The target was a UspA domain-containing protein with this sequence: MKKILVPVDFSKPSEYAARMAAKIANKTQATVYLIHFIELPSGVMDIGVSSRFSIPESMLYLRKTKDKMIAFQQTFFSEKIAVEYFIKIGHPFEGIKKYVQKINADLIIMGSKGHSKFDDILIGSNTEKIVRSSKTPVIIVKRNPKKFKLKNVVFASNFKKENKEVFSKFLNFANAFNSKIHLLQINTPSKFESTANSKHKIKNFIKEHHLLKFSINIYNDSSVEKGILNFSREKKADLIALSTHGRSGISHLFAGSIAKNLSKKALKPMFTVKV

The starting design was a helical minibinder of 94 residues: GRRERRRRIRRVARLLREISEDPEQMLETLQEIKAEIRALKKDLRAETDPKERELIEDDIDEAKDLFFNWVLNNDAALKATGAEQKLIIKILLL

Computed backbone of the complex, before any changes:
């Protein structure tokens, strides 16, 4: 763990992401890269005053944004943590994808959308788009990580071979915190597998790794999403790790009514990687 | 090629170090910077190989980062008015 990218939009969720990044960097000595995207409309003064910003206001806005980023860095990161910040012109989703590759980031930490009155979703969350597409691990932070611990972490998977690289990335993260790893497969009525076969598959999946603190768990539930949440609450998980295939299932966990119905206070950071 | 694109980036860096607060001289230097970035973008439009396009995109980003950092860090950019200010915004939107 050497390079952590933290997108900043100065919202409370991005503050929570920064707090998590500071705690991780403090443990791992990673460098934190803060990045903010400014969306300047093209043709902003070509036709007069119909734009949101005049040219003089655009220049002042750029300088104010720099001041806000400096203050953000000073507020959330001690001088002991290596931090660099960047302000870019452009759209956040495309810019985050590009910058992850440019700096060779090992981890992205993003805030989830809050519960604002207009949670909208009209344009989709940049967080959701990153989660669906990122082969770099993403941690999504929903709550203030005031007492951040990674004692118990859940890795939920079907444990097929295409998830081995995802597991390796997760393991590199979890080992930095000496976590107990709860390997979890959810069985549902439509996708039954015997406990013996599931345990064999999971044991083969992890055999090339020397896991010191782990458990193997087969959990039955009506859906994969519900099973992950129920098991994670039962084990008092500090973090839930998943792979994604660009499916809507994981975004359902963050924005969906199931997380709201089960427990708002029990929502934990999510660690995701696209296969 | 790549050697020419690297030379353009170095030229942008030099132009930014030498940029004057005099309005006419600033405009001239800003036009030269705009031309260098546009030349890099022309190379990108002509390139079809995904690997080469990525290298050209990196070069464009480097030149744009140099300019944007000058805008953020230099009071001359903030004090600019009129045509200079308009051109600064145009370059940022490239």
């Amino acid at each position: 763990m050497k390079k952590i990218l933290v997108p900043v939009d100065f919202s409370k969720p991005s503050e929570y992401a920064a707090r998590m990044a500071a705690k991780i960097a403090n443990k791992t000595q990673a460098t934190v890269y803060l990045i903010h995207f400014i969306e300047l409309p093209s043709g902003v003064m070509d036709i007069g005053v119909s734009s949101r910003f005049s040219i003089p206001e655009s220049m002042l806005y750029l300088r104010k944004t720099k001041d806000k980023m400096i203050a953000f860095q000073q507020t959330f990161f001690s001088e002991k943590i290596a931090v660099e910040y960047f302000i870019k012109i452009g759209h956040p989703f495309e810019g985050i994808k590009k910058y992850v590759q440019k700096i060779n980031a090992d981890l992205i930490i993003m805030g989830s959308k809050g519960h604002s009155k207009f949670d909208d979703i009209l344009i989709g969350s940049n967080t959701e788009k990153i989660v669906r597409s990122s082969k770099t691990p993403v941690i999504i932070v929903k709550r203030n990580p005031k007492k951040f611990k990674l004692k118990n972490v859940v890795f939920a998977s079907n444990f097929k071979k295409e998830n081995k690289e995802v597991f390796s990335k997760f393991l590199n993260f979890a080992n930095a915190f000496n976590s107990k790893i709860h390997l979890l497969q959810i069985n549902t009525p439509s996708k039954f597998e015997s406990t013996a076969n599931s345990k064999h598959k999971i044991k083969n999946f992890i055999k090339e790794h020397h896991l010191l603190k782990f458990s193997i768990n087969i959990y039955n539930d009506s859906s994969v999403e519900k099973g992950i949440l129920n098991f994670s609450r039962e084990k008092k998980a500090d973090l839930i790790a998943l792979s994604t295939h660009g499916r809507s299932g994981i975004s359902h966990l963050f924005a969906g009514s199931i997380a709201k119905n089960l427990s708002k206070k029990a929502l934990k950071p999510m660690f995701t990687v696209k296969v | 090629g790549r050697r020419e694109r690297r030379r353009r980036i170095r030229r942008v860096a030099r132009l930014l170090r030498e940029i004057s607060e005099d309005p006419e001289q600033m405009l001239e230097t800003l036009q030269e910077i705009k031309a260098e970035i546009r030349a890099l973008k022309k190379d990108l439009r002509a390139e079809t190989d995904p690997k080469e396009r990525e290298l050209i995109e990196d070069d464009i980003d480097e030149a744009k980062d140099l300019f944007f950092n000058w805008v953020l860090n230099n009071d001359a950019a903030l004090k600019a008015t009129g045509a200079e200010q308009k051109l600064i915004i145009k370059i940022l939107l490239l």

The site combined a target helix bearing Ile55, Met59, Leu62, Arg63 and Lys66, a strand from Ile87 to Ile89, a loop including Leu40, and another helix bearing Lys98 and Lys102. The binder's third helix set Phe68 and Leu72 against the strand and target Leu62, while its Asp61 and Asp65 paired with lysines. Its fourth helix met target Arg63, and its fifth lay over target Met59.

All structures and outcomes described here came from computation, not from experiment. Each variant was made from the best design so far, called the parent, and compared with it.

Relative to the starting design, Leu72Asp with Gln85Tyr made a far poorer predicted binder. Leu72 had rested against target Leu62, Lys66 and Ile87, and Gln85 against target Ile55, Pro56 and Met59. The variant could not be placed reliably, so its contacts were unknown. Burying a carboxylate among hydrophobic side chains is usually costly, but the bulky tyrosine may also have interfered. Neither mutation was kept.

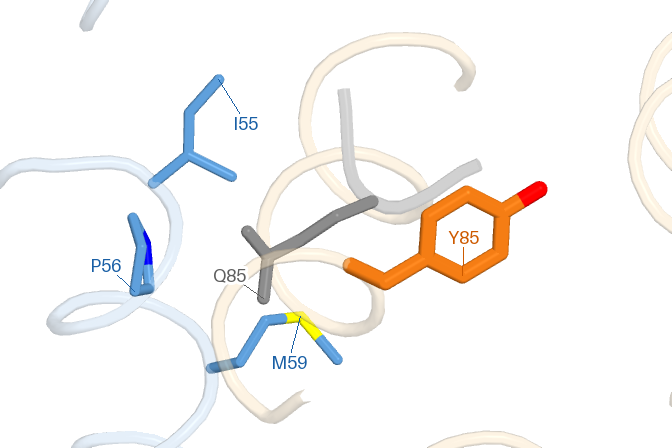
Gln85Tyr laid onto the parent's pose near target Ile55, Pro56 and Met59, with the old side chain gray, the new one orange and target residues blue. The close-ups each come from a single predicted structure, whose polar contacts are dashed; some don't hold up in repeat predictions, and the text doesn't count them.

Carrying Ile89Phe and Leu93Arg, the modelled complex appeared more stable than the parent's. Binder Ile89 had reached only target Met59, whereas the phenylalanine also met Leu40, Met45, Ile55, Ser58 and Leu62. Leu93 had touched target Leu40, and the arginine instead donated a hydrogen bond to the backbone of target Pro41. The ring probably filled a largely hydrophobic hollow, while arginine suited the loop's exposed carbonyls, though their shares could not be separated. This variant became the parent.

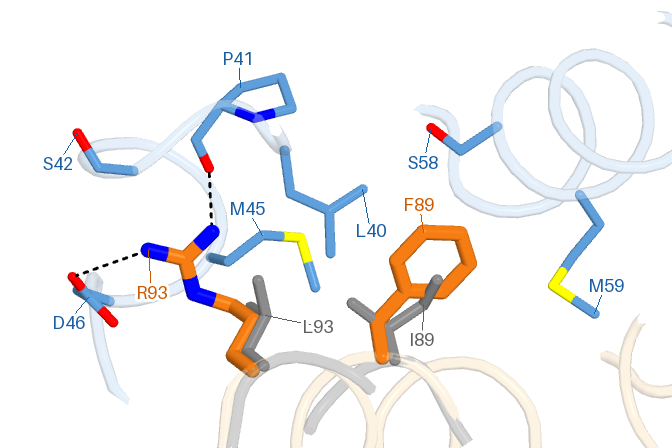
Ile89Phe and Leu93Arg with target residues including Leu40, Pro41, Met45 and Met59.

Introduced next, Arg38Ile was an improvement for predicted binding. This position in the binder's second helix made no lasting target contact with either side chain. Elsewhere, Phe89 gained target Gly48 and Arg93 bonded to the backbone of target Ile47, while Asp75 lost its salt bridge to target Arg63 and Lys86 eased away from target Ile55. These indirect shifts did not clearly explain the gain. Ile38 was carried forward.

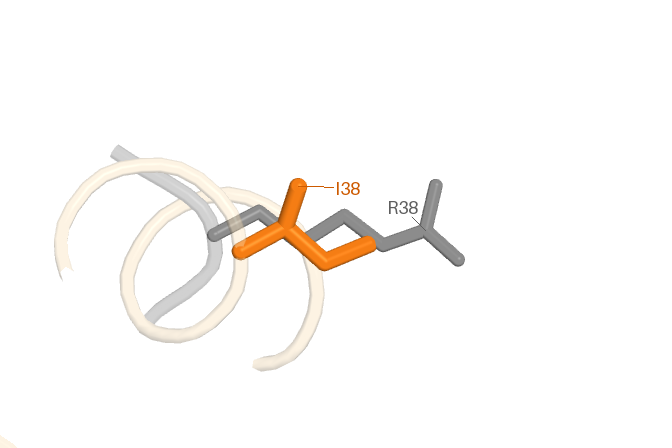
Arg38Ile, with no target residue close enough to be drawn.

The computed effect of Asp22Thr on binding was essentially nil. Neither residue at this binder loop position engaged the target steadily, consistent with that outcome, and the parent stayed.

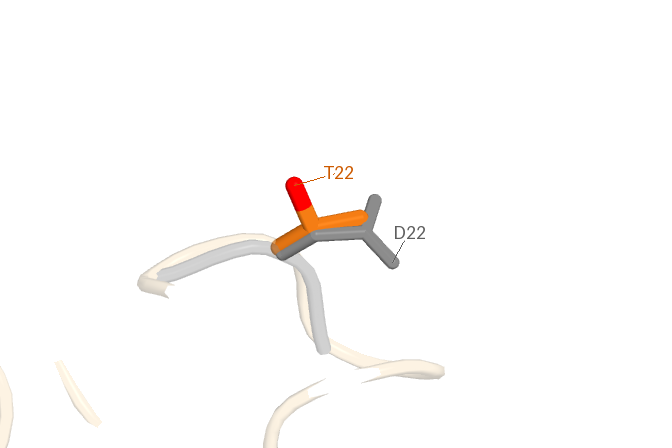
Asp22Thr, with no target residue within drawing distance.

Compared with the parent, Leu78Glu with Lys86Asn gave a poorer predicted binder. In the fourth helix, Glu78 lay against target Arg63 as leucine had, without forming a salt bridge. In the fifth, Lys86 had only grazed target Asp46 and Ile55, and asparagine settled against Ile55. Binder Gln85 also lost target Pro56. Removing a positive charge near Asp46 may have hurt, as may adding an unpaired glutamate. The pair was dropped.

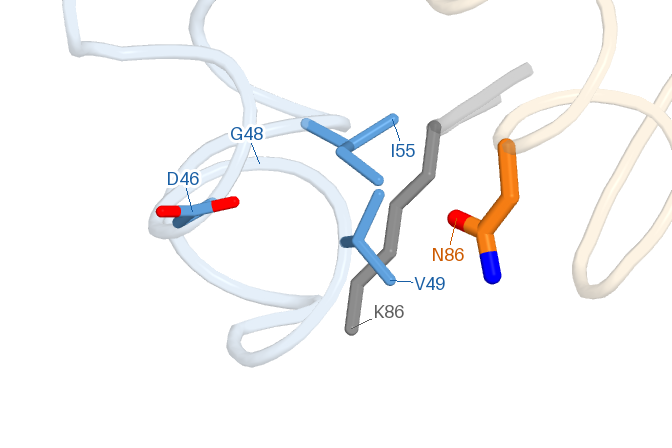
Lys86Asn beside target Asp46, Gly48, Val49 and Ile55.

With Lys86Tyr, the complex was predicted to be less stable than the parent's. The ring leaned on target Gly48 and Ile55, and Arg93 gained target Met45, but Phe89 lost Gly48 and Arg93 lost its bond to target Ile47. The tyrosine seemed to win its contacts at its neighbors' expense, which is why a mutation should be read together with its surroundings. Lys86 was retained.

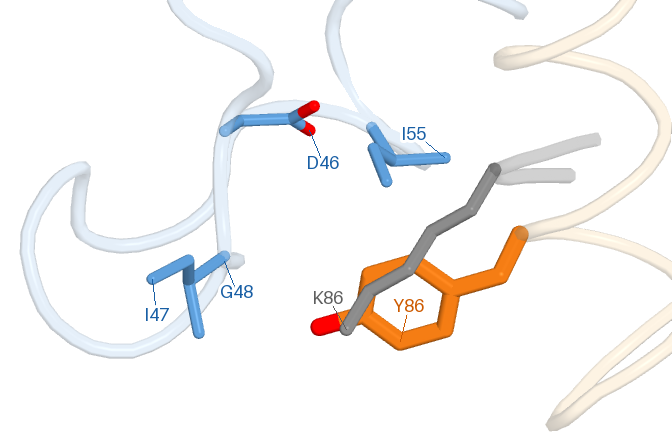
Lys86Tyr beside target Asp46, Ile47, Gly48 and Ile55.

Introduced together, Phe68Leu and Leu78Glu improved predicted binding. Leu68 kept phenylalanine's hold on target Ile87, Lys88 and Ile89 but gave up Leu62. This time Glu78 both lay along target Arg63 and formed a salt bridge with it. Binder Asn73 also drew against target Lys66, while Leu72 lost a backbone hydrogen bond to Arg63 and Gln85 lost target Pro56. The new ion pair was a plausible contributor, although this variant alone could not divide the credit. Both mutations entered the parent.

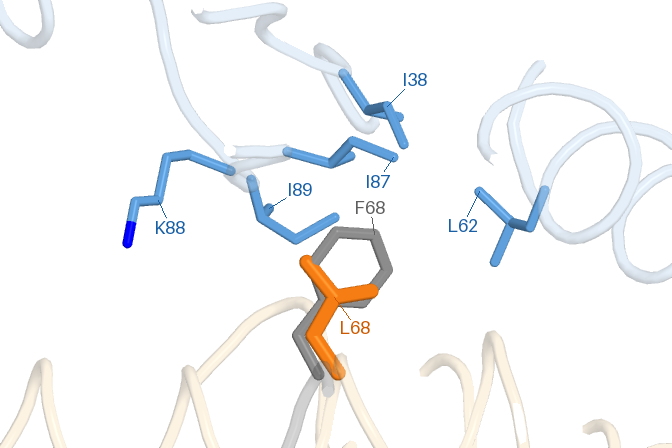
Phe68Leu with target Ile38, Leu62, Ile87, Lys88 and Ile89.

For Asp58Val with Ala77Asp, the predicted effect on binding was about neutral. Binder position 58, in the third helix, had no steady target contact before or after. Ala77 had just brushed target Met59 and Arg63, whereas aspartate contacted both and formed a salt bridge with Arg63. However, binder Val71 lost its contacts with the same residues, perhaps cancelling the gain. The parent was unchanged.

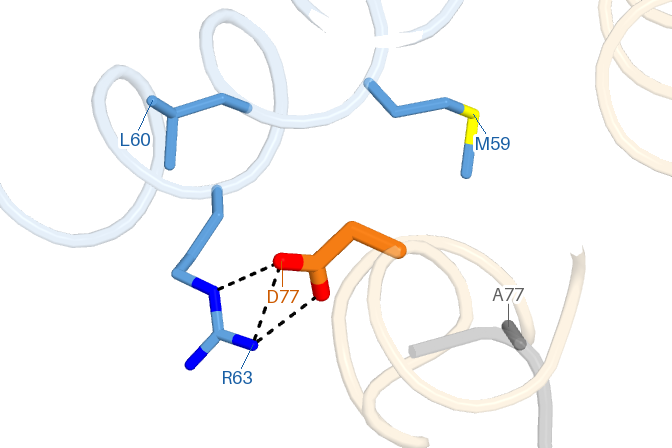
Ala77Asp near target Met59, Leu60 and Arg63, with the old binder laid onto the new pose.

Relative to the parent, Glu78Phe made a weaker predicted binder. The ring covered target Met59 and Arg63 but could not pair with the arginine's charge. Binder Asp75 took up a salt bridge to Arg63, while Val71, Asn73 and Phe89 each lost a contact. Extra hydrophobic surface apparently did not replace what glutamate supplied, and Glu78 stayed.

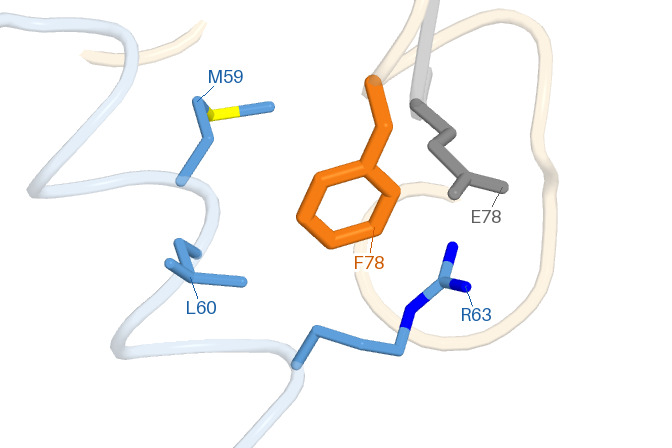
Glu78Phe beside target Met59, Leu60 and Arg63.

Carrying Arg93Glu, the modelled complex appeared far less stable. Glutamate still touched target Leu40, but it could not donate arginine's hydrogen bond to the target Ile47 backbone, and it brought a negative charge close to target Asp46. Binder Phe89 also lost target Gly48 and Val49. Repulsion and the missing bond probably loosened the grip on this loop, and the mutation was discarded.

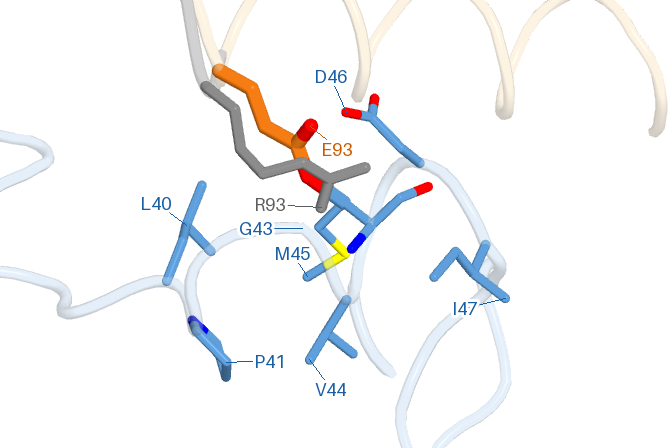
Arg93Glu with target residues including Leu40, Pro41, Asp46 and Ile47.

In the binder's third helix, Glu57Asp was a roughly neutral change for predicted binding. Glutamate had lacked a steady partner, whereas aspartate paired with target Lys98, and binder Asp61 gained target Lys102. Exposed salt bridges often add little because water already solvates both charges well, which may have applied here. The parent kept Glu57.

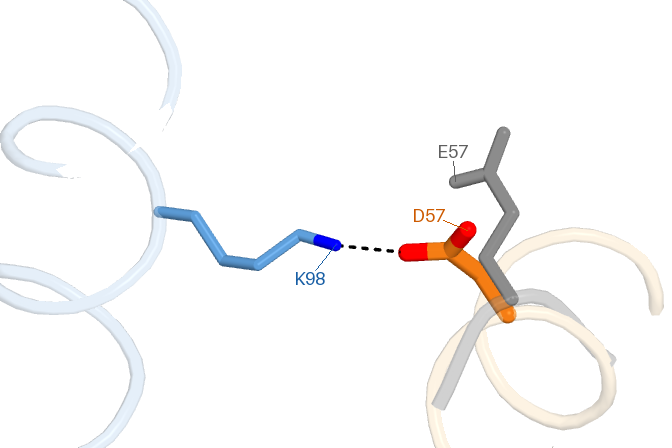
Glu57Asp beside target Lys98.

The computed effect of Leu72Phe with Glu78Asp on binding was unfavorable. Phe72 added target Lys66 to leucine's contacts with Leu62 and Ile87, but nearby binder residues Leu68, Val71 and Asn73 each lost a contact. The shorter Asp78 kept the salt bridge to target Arg63 but no longer lay along it. Crowding at 72, reduced reach at 78, or both could have been responsible. Neither was adopted.

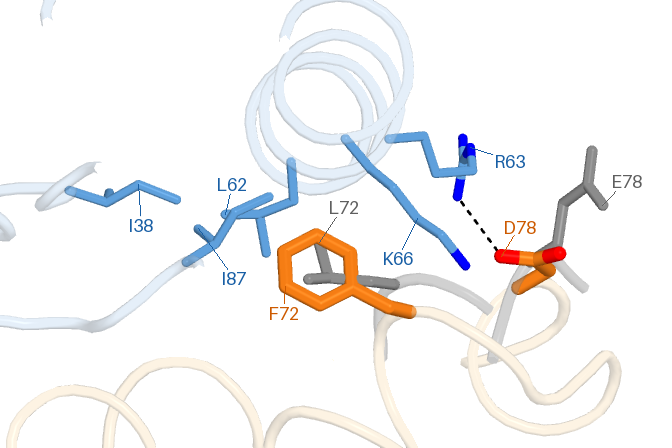
Leu72Phe and Glu78Asp with target Ile38, Leu62, Arg63, Lys66 and Ile87.

Against the parent, the reversion Glu78Leu produced a poorer predicted binder. Leucine only skimmed target Met59, Leu60 and Arg63, and Phe89 lost target Val49. Binder Asp75 again paired with Arg63 without making up the loss. This variant isolated half of the earlier double mutation: with Leu68 present, glutamate was preferred to leucine, probably because it combined close contact with charge pairing. Glu78 remained.

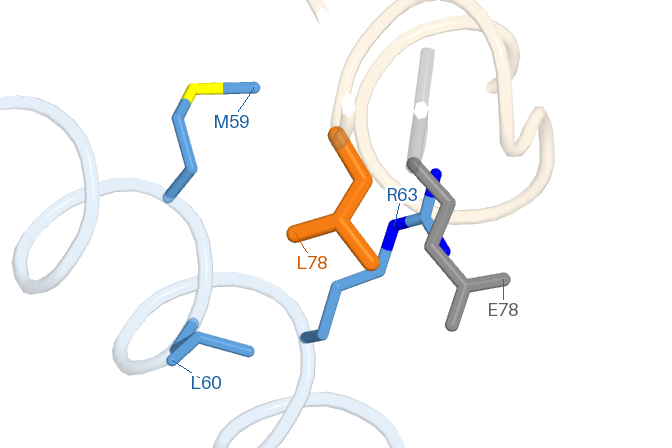
Glu78Leu beside target Met59, Leu60 and Arg63.

With Leu72Tyr and Phe89Leu, the predicted complex was far less stable than the parent's. Tyr72 kept leucine's contacts and added target Lys66 and a hydrogen bond to the target Leu62 backbone, yet Leu68, Val71 and Asn73 suffered the same losses seen with Phe72. Leu89 held target Ile55, Ser58 and Met59 but lost Leu40, Gly48, Val49 and Leu62. Too much bulk at one position and too little at the other was a reasonable reading, and both mutations were dropped.

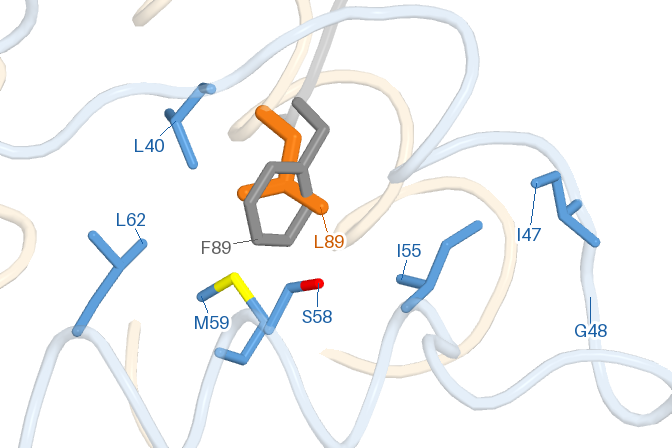
Phe89Leu among target residues including Leu40, Gly48, Ile55, Met59 and Leu62.

Introduced alone, Leu68His was a large setback for predicted binding. Leucine had spanned target Ile87, Lys88 and Ile89, whereas histidine reached only Ile89, and binder Val71 and Asn73 lost contacts with the target helix. The polar imidazole was probably a poor match for this hydrophobic patch. Leu68 was kept.

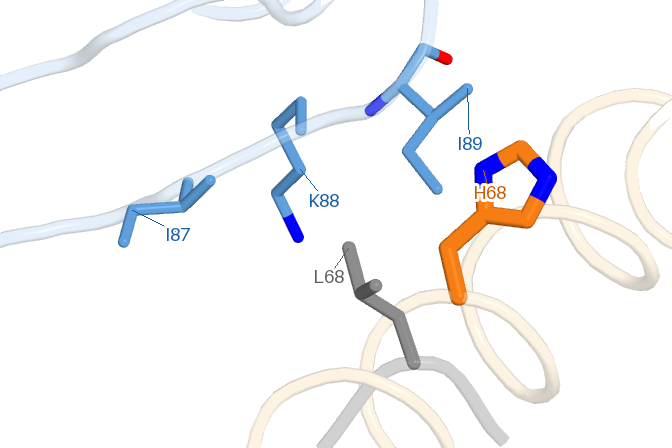
Leu68His beside target Ile87, Lys88 and Ile89.

For Asp65Leu, the expected effect on binding was strongly unfavorable. The aspartate had formed a salt bridge with target Lys88, and with leucine no dependable arrangement of the complex emerged. That left no new contacts to inspect, but suggested that this charge helped position the binder's third helix. The parent stood.

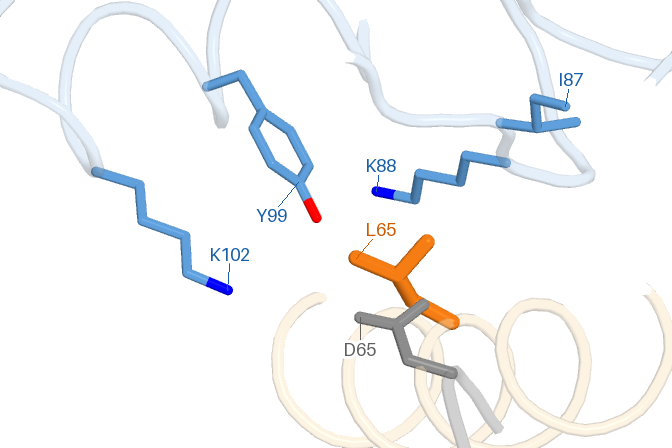
Asp65Leu with target Ile87, Lys88, Tyr99 and Lys102.

Relative to the parent, Asn73Gln with Glu78Phe made a far poorer predicted binder. At the end of the third helix, the longer Gln73 still touched target Lys66 but lost asparagine's hydrogen bond to it. Phe78 covered target Met59, Leu60 and Arg63 without glutamate's salt bridge, while Gln85 lost target Met59 and Phe89 lost target Leu40. Since Glu78Phe alone had cost less, Asn73Gln probably added to the damage. Neither was kept.

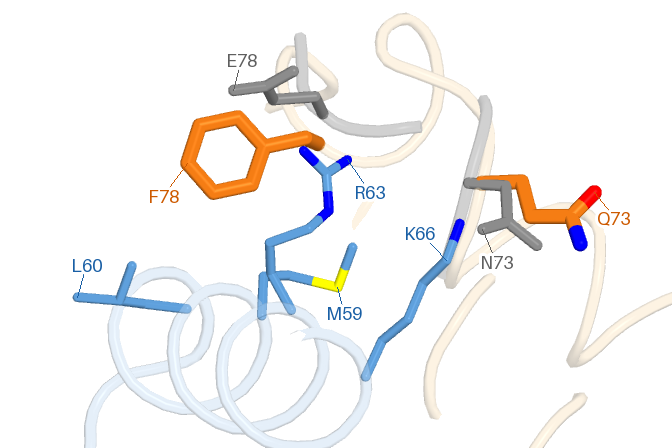
Glu78Phe and Asn73Gln with target Met59, Leu60, Arg63 and Lys66.

The best design overall carried Arg38Ile, Phe68Leu, Leu78Glu, Ile89Phe and Leu93Arg. Its interface was modelled with confidence, and it was predicted to bind far better than the start. Its sequence was: GRRERRRRIRRVARLLREISEDPEQMLETLQEIKAEIIALKKDLRAETDPKERELIEDDIDEAKDLFLNWVLNNDAAEKATGAEQKLIFKILRL

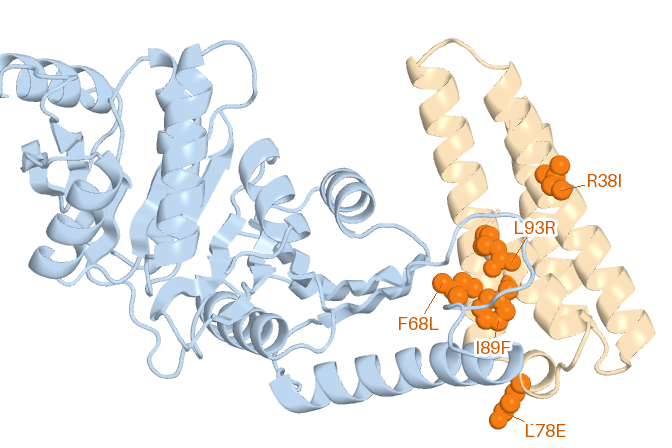
The whole final complex, with the target pale blue, the binder pale orange and side chains that differ from the start as orange spheres.

For this target, the predictions favored a fitted hydrophobic center with specific polar partners around it. In the center, they preferred phenylalanine at binder position 89, spanning the target's loop and helix, and leucines at 68 and 72 by the strand, with binder Val71, Gln85 and Ile88 around target Met59. At the rim, they favored Asp65 for target Lys88, Asn73 for target Lys66, Glu78 for target Arg63, and the positive Lys86 and Arg93 by the loop bearing target Asp46. Binder Ile38 helped for no evident reason, while extra salt bridges from 57 and 77 brought no net gain. The predictions argued against an acid at 93, histidine at 68, tyrosine at 86 and hydrophobic replacements at 65 or 78. On the weaker evidence of paired mutations, they also discouraged a charge or an aromatic ring at 72 and a smaller side chain at 89.